Q: The target is a DUF3830 family protein from a Candidatus Helarchaeota archaeon: MDKIKFITQFGEIVAELKKEWNPKTVEAILKSLPMKYKVILQTWGEEIFFFLPDFDFLKTLGKENAQIELEVGDVAFWPRDPACCIFFGKTPLSKGEKPVAFEPVNVFGRVIQGMDILFQLTNGDLILMETIED

The starting binder is a nanobody: QVQLVESGGGLVQPGGSLRLSCVASGFTLSDSFMNWFRQAPGKEREFVAGVFTVVDVTYYADSVKGRFTVSRDDAKNTVYLQMNSLKPEDTGVYYCKREERYTGDQLWGQGTQVTVSS

Co-folded model of the target and the binder:
Amino acid sequence: MDKIKFITQFGEIVAELKKEWNPKTVEAILKSLPMKYKVILQTWGEEIFFFLPDFDFLKTLGKENAQIELEVGDVAFWPRDPACCIFFGKTPLSKGEKPVAFEPVNVFGRVIQGMDILFQLTNGDLILMETIED
Amino acid sequence: QVQLVESGGGLVQPGGSLRLSCVASGFTLSDSFMNWFRQAPGKEREFVAGVFTVVDVTYYADSVKGRFTVSRDDAKNTVYLQMNSLKPEDTGVYYCKREERYTGDQLWGQGTQVTVSS
């Protein structure tokens, strides 16, 4: 499995998994699928995040190769809550055009299709996250 | 029972300072994005500054960076906005907003007027 999708009322967002960088995070995310989430719109930038289920294997995953300096399109795991984050532009901590997280995150994917849909999501929208069969 | 009450607004000359307070009742500041917005007459509310209380990270709109500082006092359940080097374009009604991190539930205060004029 090399890809996941996020199904929304505005269409599908497709991300490629970054198995080499954070393999434990990718494994944990795939183990939790399919999932349905409530989107939390952030007022501090071009980032959405949504809380992941309260599974012990997600709660205990922790940091892997965690980072705060990100690329546009990065899909990441935030250990604290835990949560899934999608970065589609500047955040309030950015000094340039690239996203900066407010706490280290495990990047596990990269959006390859549907970036425009991210700009249409609002607080309370539902997202279904699932694998892409092939 | 839950509310946010802003205070500390007023009339000030350009270059002056004000400190706004946002007192929370019915909940603690934990697990929150605590944000300040402002609204000039005839315009939409715009983001000014905030803090994510879980990790104590503050953040600012470009127009206020270096002039405004967000702080908090958990014992008083209060968030502050220290506004220095005020300009006429800072004029507006300033609102405190809480966004609960798990639900995204939003709570607005009633606002406090800030007028920067000579």
């Amino acid at each position: 499995m090399d890809k996941i999708k996020f199904i929304t009322q505005f269409g599908e967002i497709v991300a490629e998994l970054k198995k080499e960088w954070n393999p434990k995070t990718v494994e944990a995310i795939l183990k939790s699928l399919p999932m349905k989430y409530k989107v939390i719109l952030q007022t501090w930038g071009e980032e959405i995040f949504f809380f992941l289920p309260d599974f012990d294997f997600l709660k205990t995953l922790g940091k892997e190769n965690a980072q705060i300096e990100l690329e546009v399109g990065d899909v990441a795991f935030w250990p604290r809550d835990p949560a899934c984050c999608i970065f589609f532009g500047k955040t309030p901590l950015s000094k340039g055009e690239k996203p900066v997280a407010f706490e280290p995150v495990n990047v596990f994917g990269r959006v390859i299709q549907g970036m425009d849909i991210l700009f249409q999501l609002t607080n309370g929208d539902l997202i279904l996250m699932e694998t892409i069969e092939d | 029972q839950v509310q946010l009450v802003e205070s500390g607004g007023g009339l000030v000359q350009p270059g002056g300072s004000l400190r706004l307070s946002c007192v929370a009742s019915g909940f603690t500041l934990s697990d929150s994005f605590m944000n300040w917005f402002r609204q000039a007459p005839g315009k939409e509310r715009e983001f000014v500054a905030g803090v994510f209380t879980v990790v104590d990270v503050t953040y600012y709109a470009d127009s206020v960076k270096g002039r405004f500082t967000v702080s908090r006092d958990d014992a008083k359940n209060t968030v502050y906005l220290q506004m220095n080097s005020l300009k006429p374009e800072d004029t507006g009604v300033y609102y405190c907003k809480r966004e609960e991190r798990y639900t995204g539930d939003q709570l607005w205060g009633q606002g406090t007027q800030v007028t920067v004029s000579s």

What is the site like?

A: It spans strands and loops, with aromatic target residues (W44, F49, F51, W78, F102) alongside polar ones (Q42, T43, R80, D81, N123). Numbering is sequential along each chain, not by antibody convention. All structures and outcomes here are computed, not measured, and may be mistaken.

Q: What does R101Y do in CDR3?

A: R101 contacts the target's F51 and forms a salt bridge with its D81. The mutant is predicted to bind far better and becomes the working design. Tyrosine hydrogen-bonds to D81 and lies against F49, F51 and W78, so it probably suits both the aromatic patch and its polar edge.

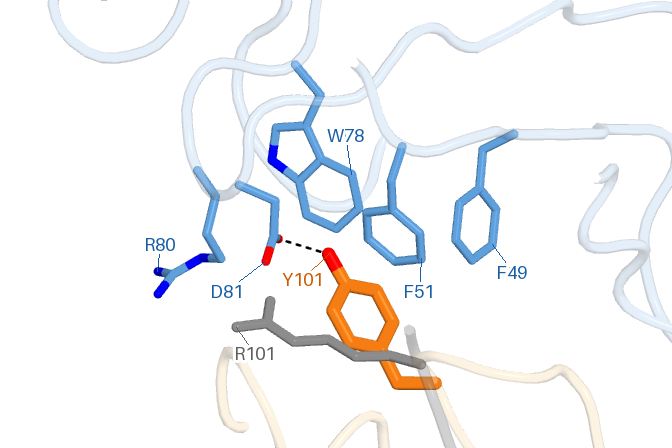
R101Y is shown with the old side chain gray, the new one orange, and target F49, F51, W78, R80 and D81 blue. The close-ups each come from a single predicted structure, whose polar contacts are dashed; the text follows the consensus of the predictions, so the two can differ.

Q: And G104S?

A: G104's backbone hydrogen-bonds to target N123. Predicted binding is greatly reduced. Serine also bonds to N123, but binder K97 and E99 lose hydrogen bonds to target T43, suggesting that CDR3 shifts.

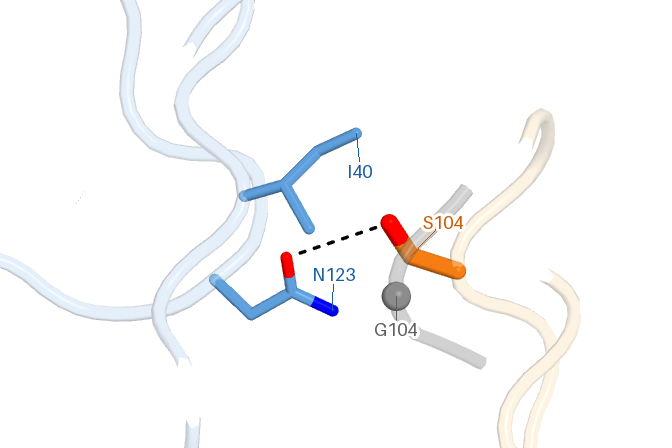
G104S is shown beside target I40 and N123.

Q: What about E99H?

A: E99, in CDR3, hydrogen-bonds to target T43's side chain and backbone. This mutant scores far below the working design. It cannot be placed reliably, so losing those bonds is only a possible cause.

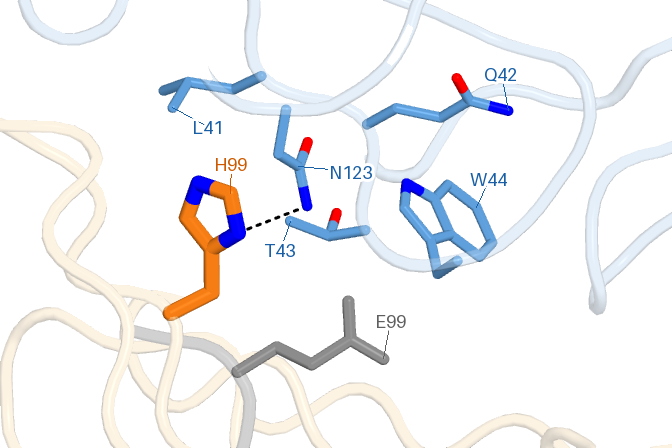
E99H appears with target Q42, T43, W44 and N123.

Q: How do F52L and Y59A fare in CDR2?

A: F52 touches target W78 and F102, while Y59 touches P92 and F102. The pair comes out behind in the prediction. Leucine loses W78, and alanine meets W44 and P92. Smaller side chains may cover this surface less well, though neither substitution is isolated.

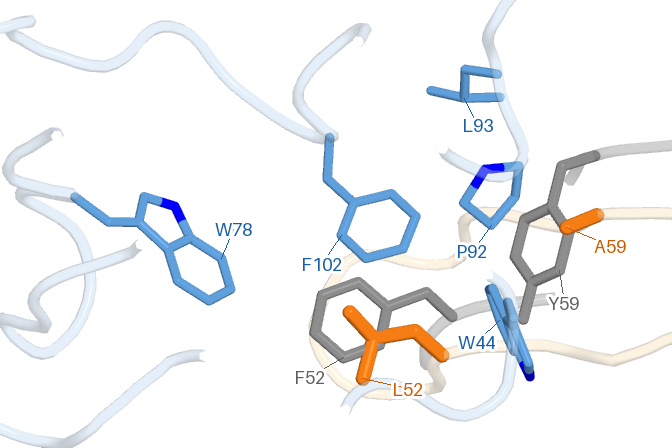
F52L and Y59A appear with target W44, W78, P92 and F102.

Q: V57W with D105T?

A: V57 in CDR2 rests against target L93 and F102; D105 in CDR3 grazes N123. Together the substitutions are predicted to destabilize the complex greatly. No dependable arrangement emerges, though tryptophan might be too bulky here.

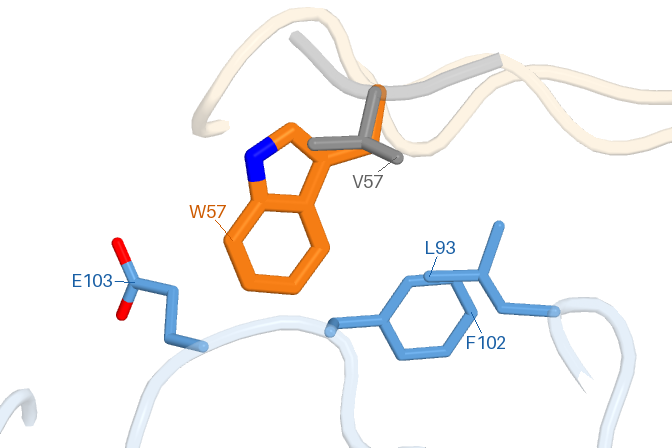
V57W is laid onto the earlier design's pose, near target L93, F102 and E103.

Q: What happens with V54P?

A: V54, in CDR2, leans on target R80. The mutant is predicted to bind much worse. Proline makes no lasting contact, and binder V55 and V57 lose contacts too, perhaps because its constrained backbone reshapes the loop.

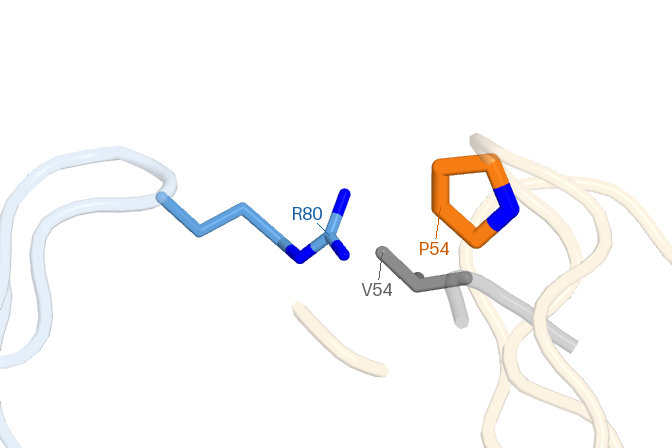
V54P is shown beside target R80.

Q: Suppose E99H comes with Y102R?

A: E99 bonds to target T43, and Y102, also in CDR3, touches F51. Predicted binding is improved, and both substitutions join the working design. Histidine hydrogen-bonds to target Q42 and N123; arginine keeps F51 and adds a salt bridge to D81. Since E99H alone falls behind, that charge pairing may hold the loop where histidine is useful. Arginine's effect alone is unknown.

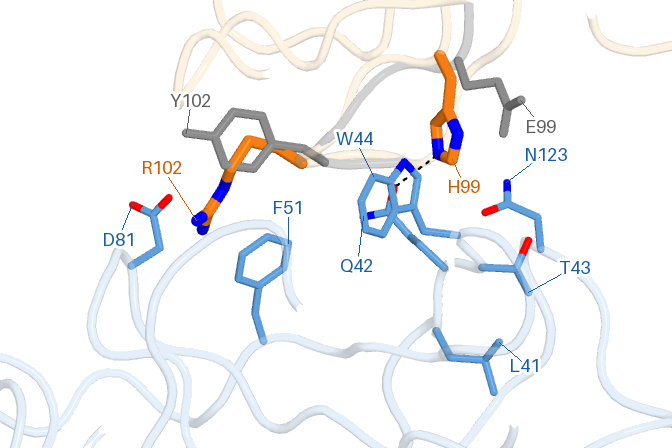
E99H and Y102R appear with target Q42, T43, F51, D81 and N123.

Q: What of F52A with V54F?

A: F52 covers target W78 and F102, and V54 meets R80. Predicted binding is essentially unchanged, so the working design stays. Alanine loses steady contact, but the new phenylalanine reaches W78 and F102, apparently standing in for the missing ring.

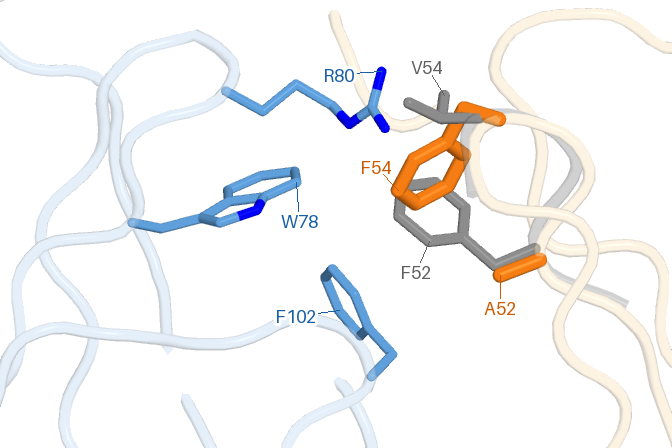
F52A and V54F are shown with target W78, R80 and F102.

Q: And V57T plus Y101W?

A: V57 touches target L93; Y101 contacts F51 and W78 and hydrogen-bonds to D81 and, through its backbone, Q42. This mutant comes out far behind in the prediction, with its placement uncertain. Tryptophan may fit poorly, or polar threonine may suit L93 less well.

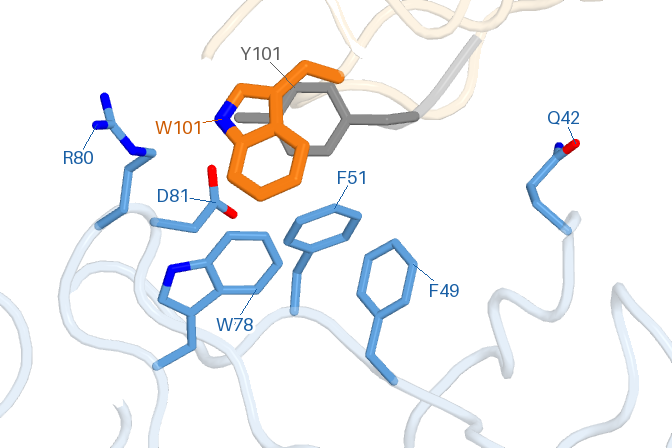
Y101W is shown among target Q42, F49, F51, W78 and D81.

Q: How about F33S and V55Y?

A: F33 in CDR1 sits against target W44, F49 and F102; V55 in CDR2 meets R80, F102 and E103. Predicted binding drops sharply, and no reliable pose results. Removing a ring from that aromatic cluster could be costly, as could crowding by tyrosine.

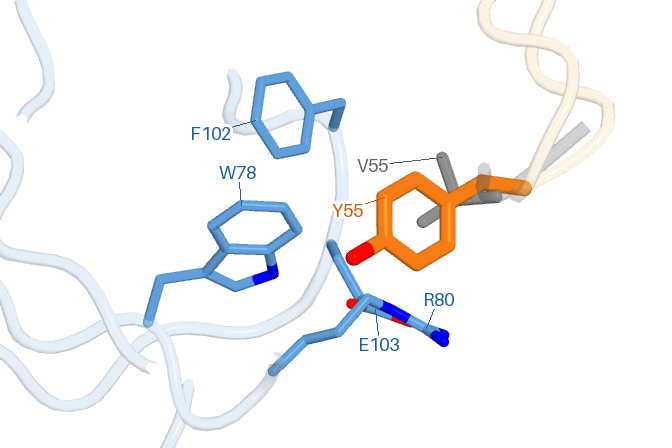
V55Y is laid onto the earlier design's pose, near target W78, R80, F102 and E103.

Q: T58V with Y59W?

A: In CDR2, T58 brushes target L93, and Y59 contacts W44, P92 and L93. The pair scores far below the working design. Valine still brushes L93, while tryptophan keeps W44 and P92 but loses L93. That small change hardly explains so large a drop.

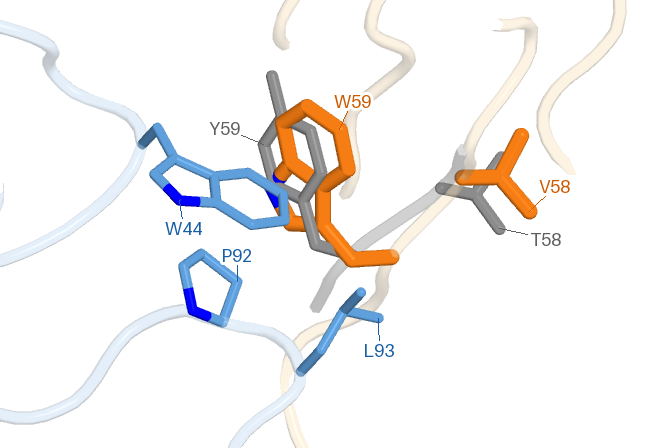
T58V and Y59W appear with target W44, P92 and L93.

Q: What does E100D do?

A: E100, in CDR3, only skims target Q42. The mutant is predicted to bind far worse. Aspartate has no persistent contact, and neighbouring H99 loses its hydrogen bonds to target Q42 and N123, suggesting an indirect effect on loop shape.

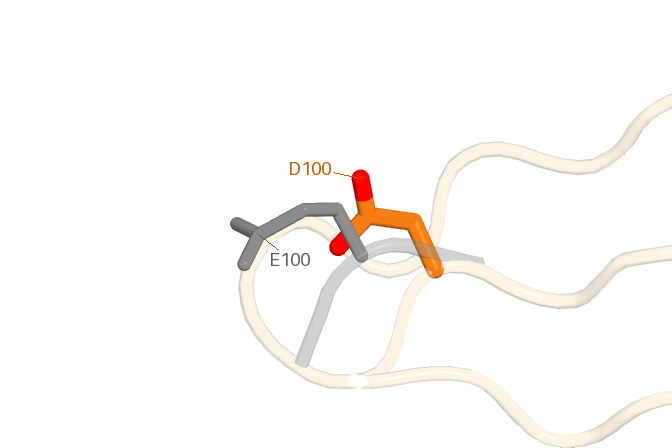
E100D is shown with no target residue close enough to draw.

Q: And F52M with G104S?

A: F52 contacts target W78 and F102, and G104's backbone bonds to N123. The combination is predicted to destabilize the complex strongly. Methionine keeps those aromatic partners, while serine loses the N123 bond and only grazes I40, Q42 and G124. The missing bond or the missing ring could be responsible.

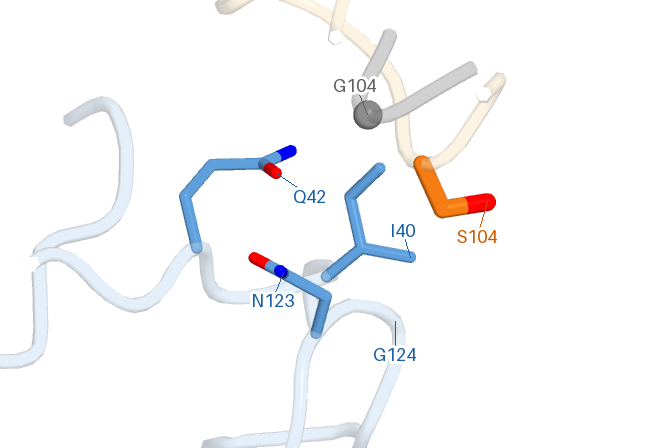
G104S is shown near target I40, Q42, N123 and G124.

Q: How does V54E fare with Y101L?

A: V54 rests on target R80, while Y101 lies against target F51 and W78 and hydrogen-bonds to D81 and Q42. The mutant scores far below the working design. Its position on the target is uncertain, and neither substitution is isolated. Leucine lacks the ring and hydroxyl that seem to suit this patch, and glutamate may be a poor replacement for compact, nonpolar valine despite R80's positive charge.

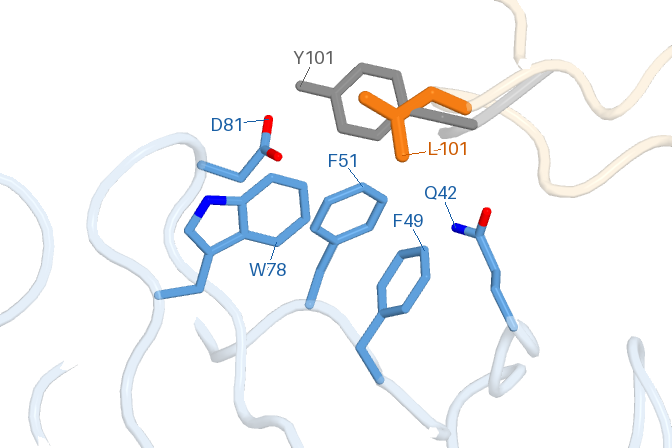
Y101L is shown among target Q42, F49, F51, W78 and D81.

Q: What about E100D with G104A?

A: E100 skims target Q42, and G104 holds its backbone bond to N123. This mutant comes out ahead in the prediction and becomes the working design. Aspartate still only skims Q42, while alanine keeps the N123 bond and settles against Q42. Since E100D alone scores far lower, alanine makes the difference in this pairing, perhaps by filling a small space without serine's polar hydroxyl.

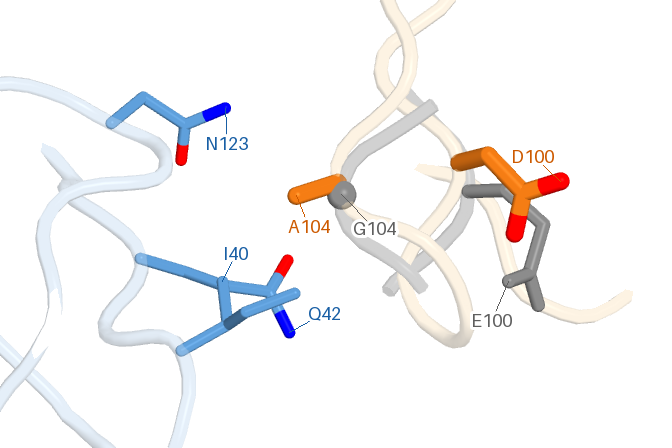
E100D and G104A appear with target I40, Q42 and N123.

Q: Which design is best overall?

A: The one carrying E99H, E100D, R101Y, Y102R and G104A, predicted to bind far better than the start, with a confidently modelled interface: QVQLVESGGGLVQPGGSLRLSCVASGFTLSDSFMNWFRQAPGKEREFVAGVFTVVDVTYYADSVKGRFTVSRDDAKNTVYLQMNSLKPEDTGVYYCKRHDYRTADQLWGQGTQVTVSS

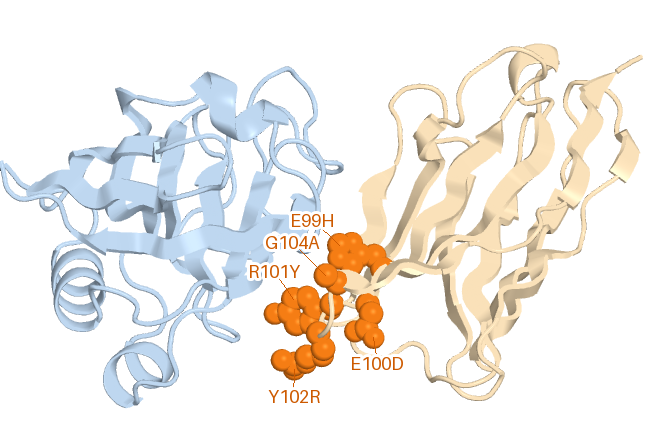
The final complex shows the target pale blue, the binder pale orange, and side chains that differ from the start as orange spheres.

Q: What does this target want from a binder?

A: The predictions favor aromatic cover with well-placed polar partners. In CDR3, that means tyrosine at 101 for the target's F49, F51, W78 and D81, and arginine at 102 for D81, paired with histidine at 99 for Q42 and N123. Position 104 suits a small residue whose backbone reaches target N123: glycine, or alanine together with aspartate at 100.

Elsewhere, they favor binder F33 against target W44, F49 and F102, binder Y59 against W44, P92 and L93, and a phenylalanine over W78 and F102, from either position 52 or 54. Binder V55 and V57 supply compact contacts to target R80 and L93, and framework D62 forms a salt bridge with target K90.

They disfavor proline at 54, serine at 104, and E99H or E100D alone. Pairs that replace F33, V55, V57, Y59 or Y101 also fall behind, though the individual costs are unresolved.